Editing a minibinder against an RND efflux transporter subunit

The target is the MFP subunit of an RND family efflux transporter from Prosthecochloris, possibly just one domain of it.

Target sequence: MTYRMLVILMPLMLAVGGCHSGGPEPERVDRELVTVEVQRLVEAVAATDPNGRAMVGVPSDAVFMKGQLEGVQVSGTDNVVAVRWIRTGRRYGDIVEVLSGLEAGEKVIAPYDAAVREGYKVIVKQ

Starting binder: MSKQAEEFTNEVIKRILATDMSLESLESLVKLGRDYISDEGDYETFVSTVTGYWILDKAIRKALNQ

In silico complex, binder last:
């Protein structure tokens, strides 16, 4: 069972984040305004593996691990980042098969960039 | 709940507590759980459990930041 525990309890949890110092304050739009440059923004591709089966592939350097969970950073229609959790399959060179969690045509950040947070907007570095 | 279901549930809880997880990220993990939890009752328990932890975690983070 799990009660390792109390340590995780709450050293510093949340509350009131925020923003409100009184007066007519400008809203915190700093999170909406955070834009970062990434090396590549790559579409997940539909492909055929060596056995003739359909697969979805992403660059292997786009995949990161947190514990036993595998994920990628996807860029949505407004170029806003979200973390997508996936299950990977075999690696074929620089491409890794995505078994579930991602569809062909979705755009992922490659390589994975730890400085990029959910809610940021992304542009490709020139 | 089966061992596999419990293990995946605990891994998801760990991730929720370690980060300020977005709803979209939670939904992604819930969908991924279908690959690891075949029993429908266990899946329902998994979804309820991780959603509860997510809600609690958000409330605690908001209370401490606001």
């Amino acid at each position: 069972m799990t009660y390792r525990m109390l340590v995780i309890l709450m050293p510093l949890m949340l509350a009131v984040g925020g923003c409100h110092s009184g007066g007519p304050e400008p809203e915190r739009v700093d999170r909406e305004l955070v834009t970062v440059e990434v090396q590549r923004l790559v579409e997940a591709v539909a492909a055929t593996d060596p056995n003739g089966r359909a697969m979805v592939g992403v660059p292997s350097d786009a995949v990161f691990m947190k514990g036993q969970l595998e994920g990628v950073q996807v860029s949505g229609t407004d170029n806003v980042v979200a973390v997508r959790w996936i299950r990977t399959g075999r690696r074929y060179g620089d491409i890794v098969e995505v078994l579930s969690g991602l569809e062909a045509g979705e755009k992922v950040i490659a390589p994975y960039d730890a400085a990029v947070r959910e809610g940021y907007k992304v542009i490709v570095k020139q | 709940m089966s061992k596999q279901a419990e293990e995946f549930t605990n891994e998801v809880i760990k991730r929720i507590l370690a980060t300020d997880m977005s709803l979209e990220s939670l939904e992604s993990l819930v969908k991924l759980g279908r690959d690891y939890i075949s029993d429908e009752g266990d899946y329902e328990t998994f979804v309820s459990t991780v959603t509860g932890y997510w809600i609690l975690d958000k409330a605690i983070r908001k209370a401490l930041n606001q």

All structures and binding effects here are predictions from computer-generated interfaces, not measurements.

When the binder edits Phe8Leu and Leu29Tyr are modeled together, the complex is strongly destabilized. Both original side chains rest on target Leu69, and Leu29 also meets target Trp85. The candidate has no reliable pose. Shrinking one side chain and enlarging the other may spoil the fit around Leu69, but their effects cannot be separated.

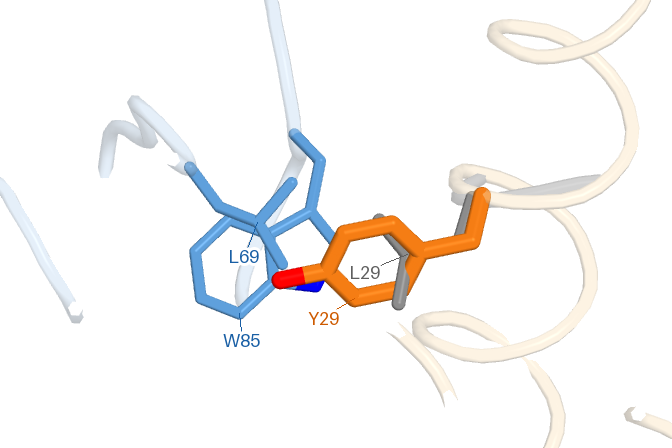
Leu29Tyr overlaid on the earlier pose by target Leu69 and Trp85, with the old side chain gray, the new one orange and target residues blue. These views use one predicted model apiece and draw its polar contacts as dashes; a bond that most other predictions lack is treated as absent in the text.

Predicted binding after Ser22Gly, Ser25Ile and Asn65Thr is far worse than that of the reference, still the starting design. Binder Ser22 hydrogen-bonds to target Glu118 and Ser25 to target Trp85, while Asn65 has no lasting contact. Removing both hydroxyls is a plausible cause, though the new pose is too uncertain to tell.

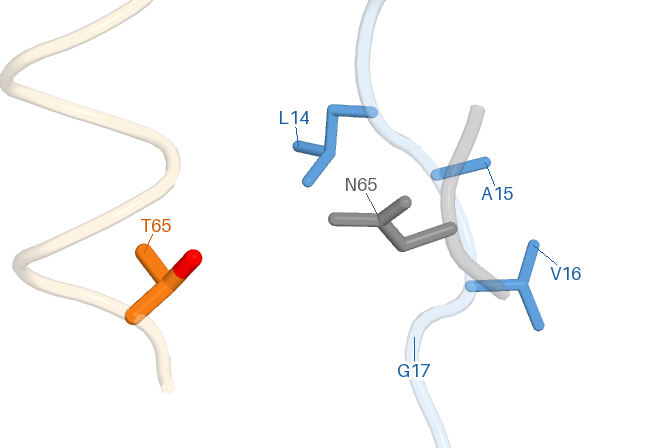
Asn65Thr overlaid on the earlier pose, with target Leu14, Ala15, Val16 and Gly17.

Ala63Gln brings a large loss in computed affinity. Binder Ala63, in the third helix, has no steady hold on the target, and the candidate finds no convincing pose. The contacts do not explain this.

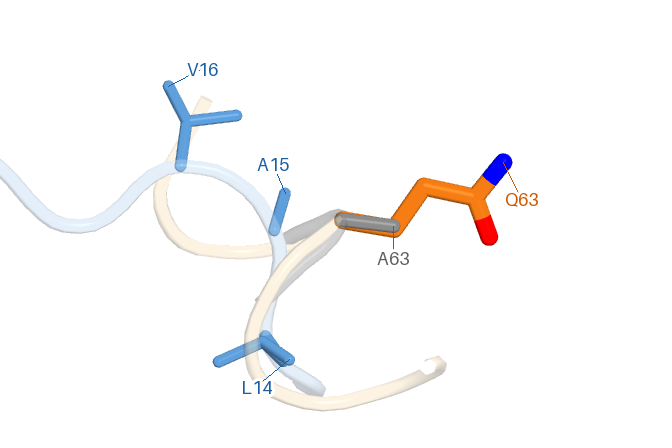
Ala63Gln overlaid on the earlier pose, with target Leu14, Ala15 and Val16.

Modeling Leu32Asp severely destabilizes the complex. In the second helix, binder Leu32 lies against target Trp85 and Ile86. With aspartate there is no dependable pose, probably because burying a carboxylate against these hydrophobic residues is costly.

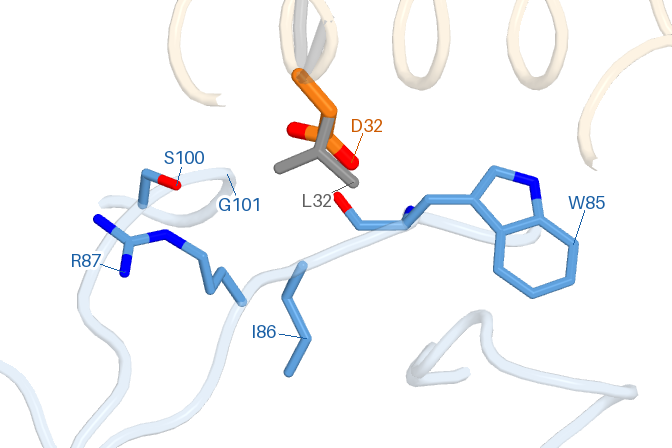
Leu32Asp overlaid on the earlier pose, with target Trp85, Ile86 and Arg87.

With Asp35Asn, expected binding falls far below that of the reference. Binder Asp35 forms a salt bridge with target Arg87 and a hydrogen bond to target Ser100. Asparagine has nearly the same shape, yet the pose becomes uncertain, which suggests that the charge matters.

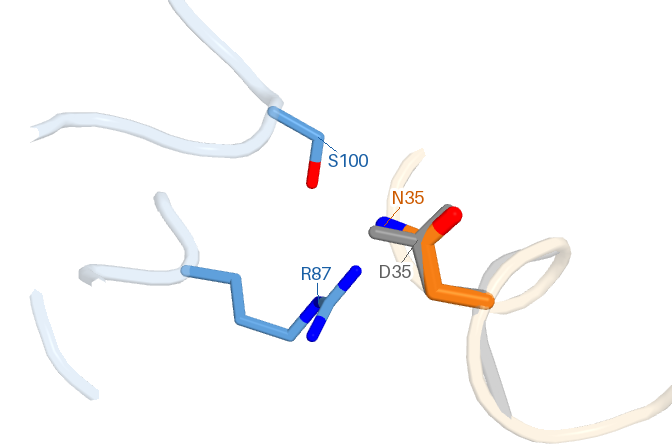
Asp35Asn overlaid on the earlier pose, with target Arg87 and Ser100.

Arg15Glu gives a gain in predicted affinity and becomes the reference. In the first helix, binder Arg15 lies against target Lys66, Leu69 and Trp85. In a shifted pose, glutamate keeps Lys66 and Trp85, while binder Ser28 stops leaning on target Arg84. A negative charge probably suits the neighborhood of Lys66 better than a positive one, although no salt bridge appears there.

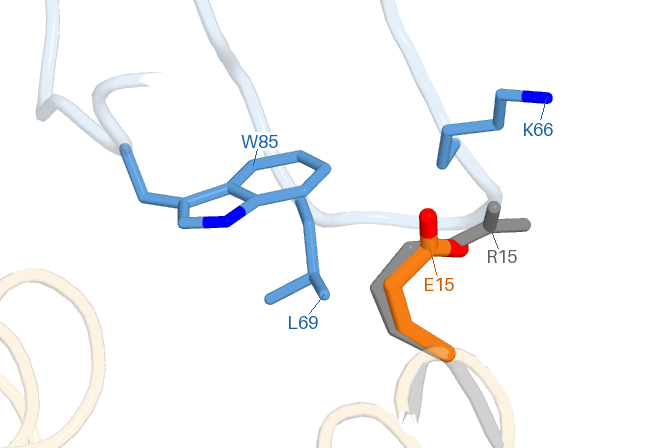
Arg15Glu with target Lys66, Leu69 and Trp85, the old binder overlaid on the new pose.

When Glu15Gln is modeled, the complex is greatly destabilized. Glutamine keeps both contacts and adds target Leu69, but the binder moves, losing its Ser22 backbone hydrogen bond to target Glu118 and a salt bridge from its Glu24 to target Arg84. Since glutamate beats both arginine and glutamine, negative charge seems to be what counts here.

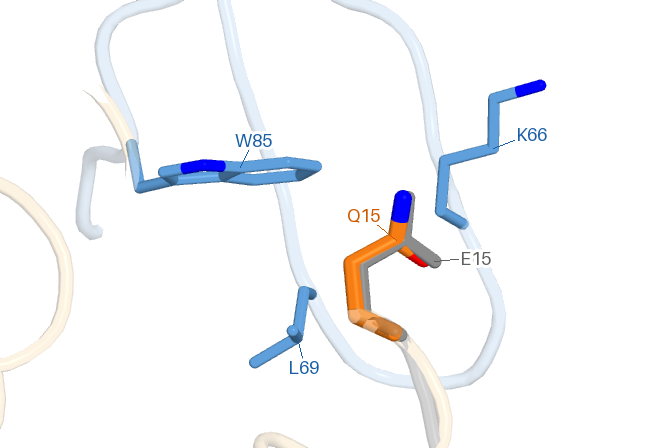
Glu15Gln with target Lys66, Leu69 and Trp85, the old binder overlaid on the new pose.

Predicted binding after Phe8Thr is worse than that of the reference. Threonine no longer reaches target Leu69. As the pose shifts, binder Ser25 gains a hydrogen bond to the backbone of target Val83, but binder Glu11 loses its bond to the backbone of target Gln68, and binder Tyr36 leaves target Arg87. The large ring apparently helps seat the first helix.

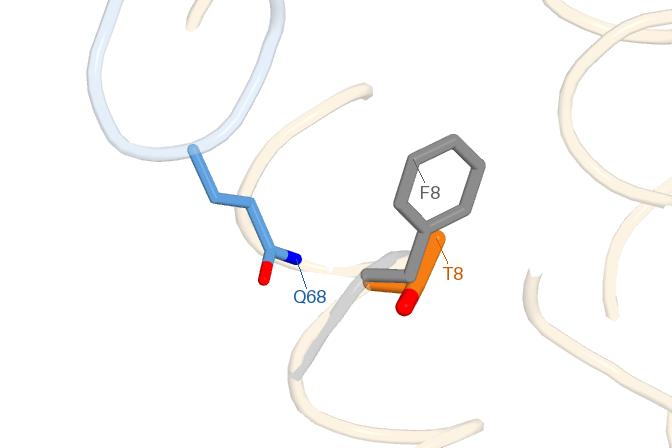
Phe8Thr with target Gln68, the old binder overlaid on the new pose.

Gly52Ser yields a gain in computed affinity and is carried forward. The pose shifts, but neither residue makes steady target contact, so the interface offers no explanation. Replacing glycine may simply steady the binder's third helix.

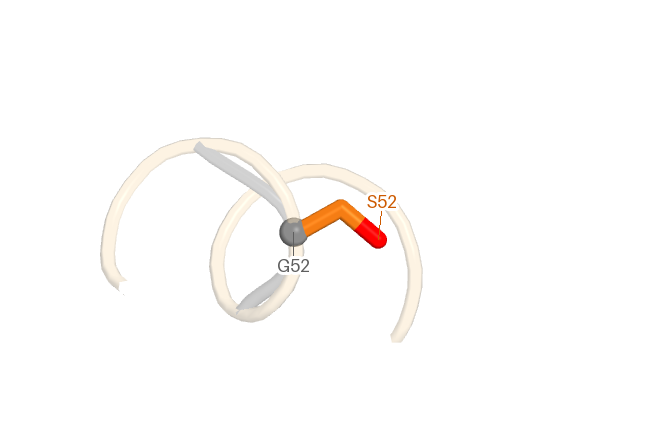
Gly52Ser, the old binder overlaid on the new pose, with no target residue near enough to draw.

Modeled together, Ser22Asn, Glu27Trp and Tyr36Glu destabilize the complex considerably. Binder Asn22 keeps only the backbone hydrogen bond to target Glu118, and position 27 stays unengaged. Binder Glu36 forms a salt bridge with target Arg87, where the tyrosine used to rest, and binder Leu32 also reaches that arginine, but Asp35 loses its bridge. The two carboxylates may compete for one partner, though no edit is isolated.

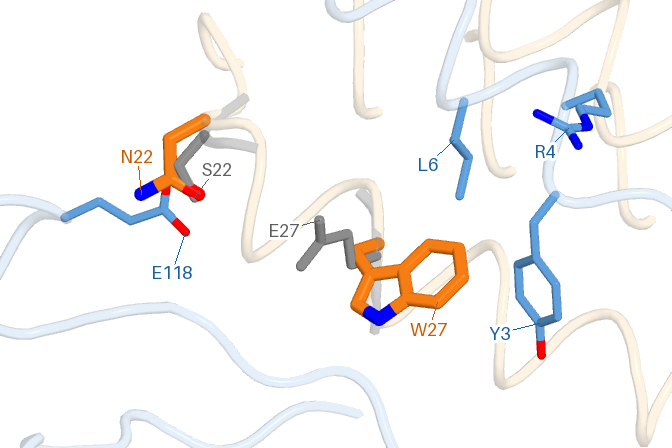
Ser22Asn and Glu27Trp with target Tyr3, Arg4, Leu6 and Glu118.

After Glu27Ala and Tyr36Leu, the binder is expected to bind less well than the reference. Position 27 again has no steady contact, and Leu36 only grazes target Arg87. Binder Ser28 regains target Arg84, but Glu15 leaves target Lys66, and Asp35 loses both its packing and its salt bridge with Arg87. Losing the tyrosine is the likelier cause.

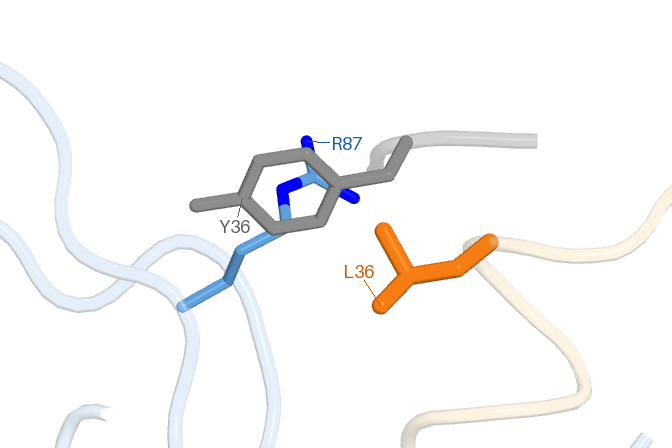
Tyr36Leu with target Arg87.

The pair Thr19Ser and Leu56Glu shows a gain in predicted affinity, and both edits enter the reference. Neither the loop position 19 nor the third-helix position 56 holds the target before or after. The pose adjusts so that binder Glu15 reaches target Leu69, so any benefit looks indirect and cannot be assigned to either edit.

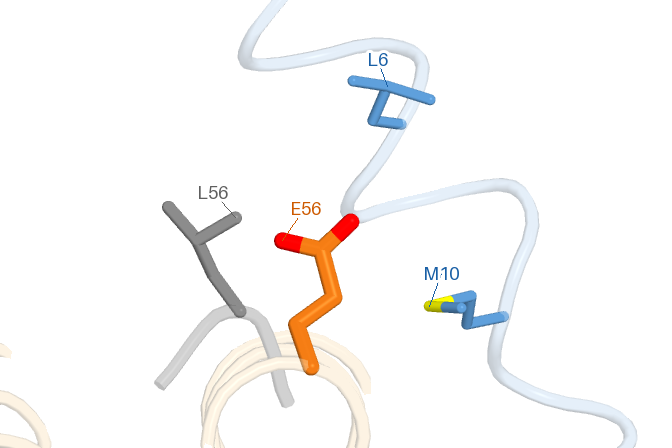
Leu56Glu with target Leu6 and Met10.

When Ser22Asp, Glu27Asp and Ser52Leu are modeled, stability is about unchanged, and the reference stays. Binder Asp22 keeps the backbone bond to target Glu118 and rests against it, but trades the other hydrogen bond for a close approach of like charges. Binder Ser25 gains a bond to Glu118, perhaps compensating. Binder Asp27 brushes target Tyr3, and position 52 loses a marginal contact with target Val7.

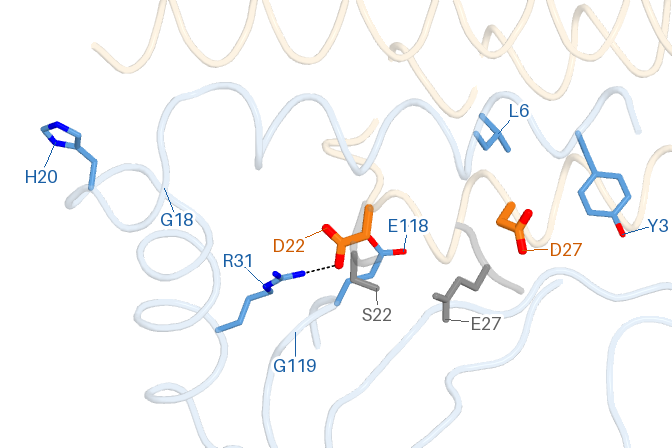
Ser22Asp and Glu27Asp with target residues including Tyr3, Arg31 and Glu118.

Computed binding after Tyr36Gln is much worse than that of the reference. Glutamine hardly reaches target Arg87, and binder Asp35 also stops packing against it. This single edit suggests that the aromatic ring, a good partner for a guanidinium group, holds the arginine where Asp35 can engage it.

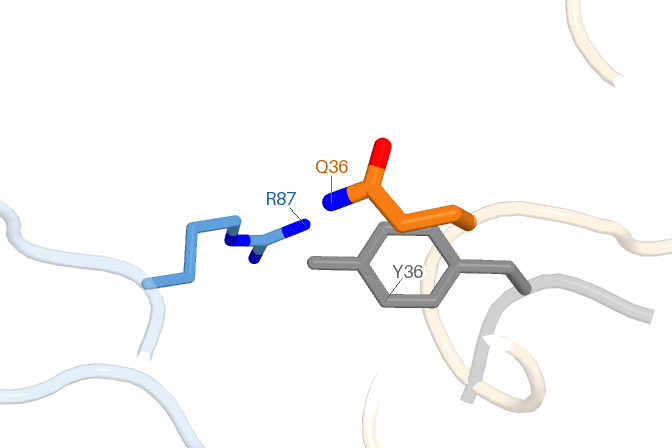
Tyr36Gln with target Arg87.

The combination of Glu24Phe, Tyr36Ile and Ile55Met gives a loss in predicted affinity. Binder Phe24 gives up the glutamate's contact with target Ala82, and position 55 remains unengaged. Binder Ile36 still touches target Arg87, and Leu32 gains target Arg87 and Ser100, but Asp35 loses its packing and salt bridge with the arginine, and Ser22 its backbone bond to target Glu118. Hydrophobic contact alone seems not to replace the tyrosine, though the other edits may contribute.

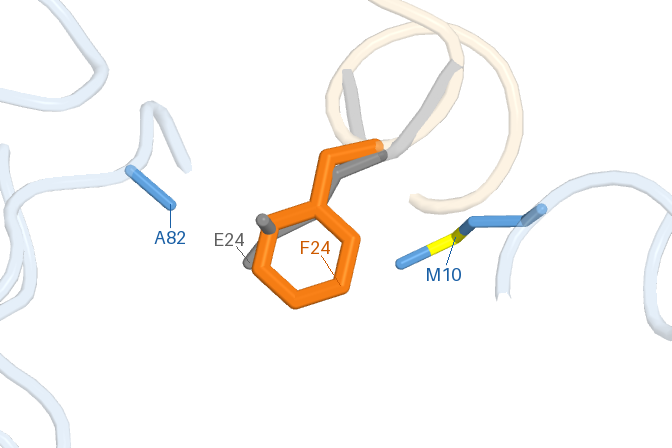
Glu24Phe with target Met10 and Ala82, the old binder overlaid on the new pose.

When Leu23Lys, Leu29Val and Tyr53Asp are modeled, the complex is stabilized, and this candidate becomes the reference. Positions 23 and 53 have no steady contacts either way. Binder Val29 keeps target Trp85 but lets go of target Leu69, as does binder Glu11. Meanwhile binder Met21 reaches Trp85, Glu24 forms a salt bridge with target Arg84, and Ser25 bonds to the backbone of target Val83. The smaller valine may let the second helix settle against this strand, but the three edits share the credit.

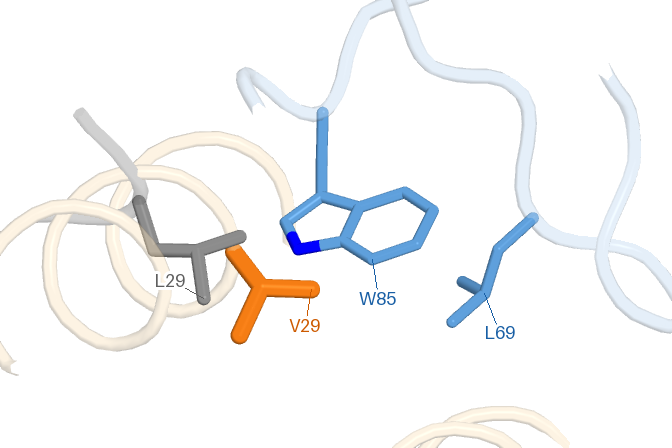
Leu29Val with target Leu69 and Trp85.

Expected binding after Ser28Gly, Leu32Phe and Asp35Glu is far poorer than that of the reference. Binder Ser28 rests on target Arg84 and bonds to the backbone of target Trp85, Leu32 covers target Trp85 and Ile86, and Asp35 engages target Arg87 and Ser100. No trustworthy pose remains. Any of the three could be responsible, through a lost hydroxyl, extra bulk or a carboxylate that reaches too far.

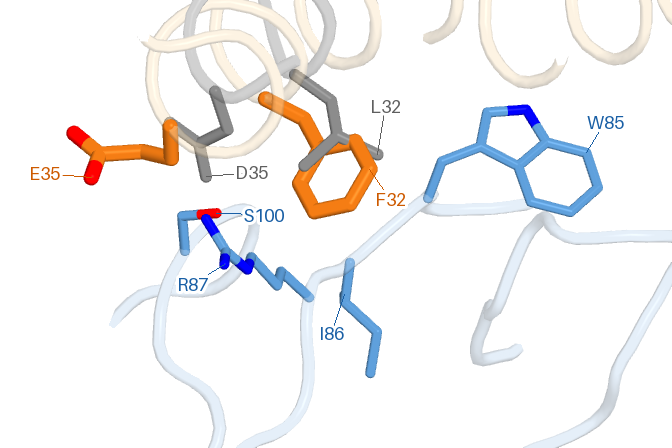
Leu32Phe and Asp35Glu with target Trp85, Ile86, Arg87 and Ser100.

Together, Glu7Pro, Asp20Glu and Glu40Asp cause a steep loss in computed affinity. Of the original residues, only binder Asp20 even grazes the target, at Glu118, and the candidate cannot be placed reliably. The contacts say little, but proline may disrupt the first helix.

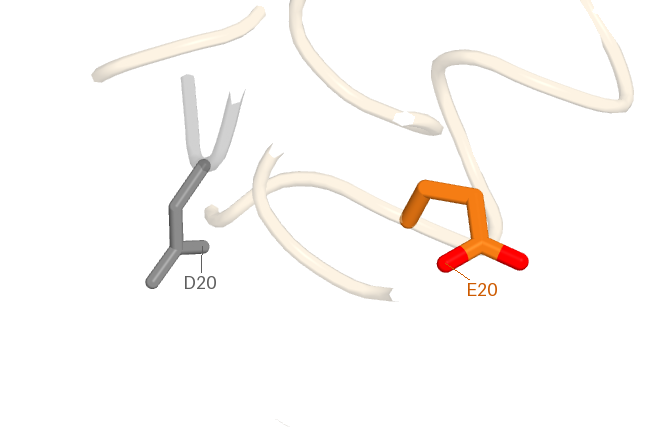
Asp20Glu overlaid on the earlier pose, with no target residue near enough to draw.

The best design overall carries Arg15Glu, Thr19Ser, Leu23Lys, Leu29Val, Gly52Ser, Tyr53Asp and Leu56Glu. It is predicted to bind far better than the starting design, with a confidently modeled interface.

Final binder: MSKQAEEFTNEVIKEILASDMSKESLESVVKLGRDYISDEGDYETFVSTVTSDWIEDKAIRKALNQ

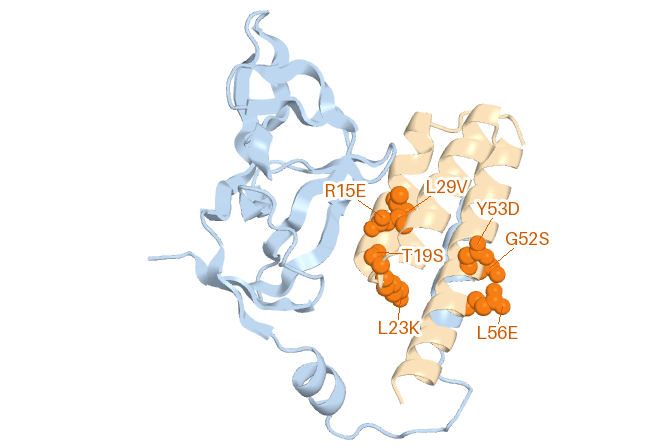
The whole final complex, with the target pale blue, the binder pale orange and side chains that differ from the start as orange spheres.

The predictions favor a binder whose second helix follows the target from Ala82 to Arg87. Around target Trp85, they favor aliphatic side chains, as in binder Met21, Val29 and Leu32, with small hydroxyls at 25 and 28 to make hydrogen bonds. Target Arg87 is best served by binder Asp35 together with the ring of Tyr36, while binder Glu24 pairs with target Arg84 and Ser22 bonds to target Glu118. On the first helix, the favored residues are a large hydrophobic Phe8 against target Leu69, Glu11 at the backbone of target Gln68, and a negative Glu15 near target Lys66.

The predictions argue against neutralizing binder position 15 or 35, putting a carboxylate at 32, shrinking Phe8 or replacing Tyr36. Added bulk at 29 or 32 and proline in the first helix are suspect too, though seen only alongside other edits. Positions without steady contacts also deserve care, since Gly52Ser improves predicted binding and Ala63Gln sharply worsens it.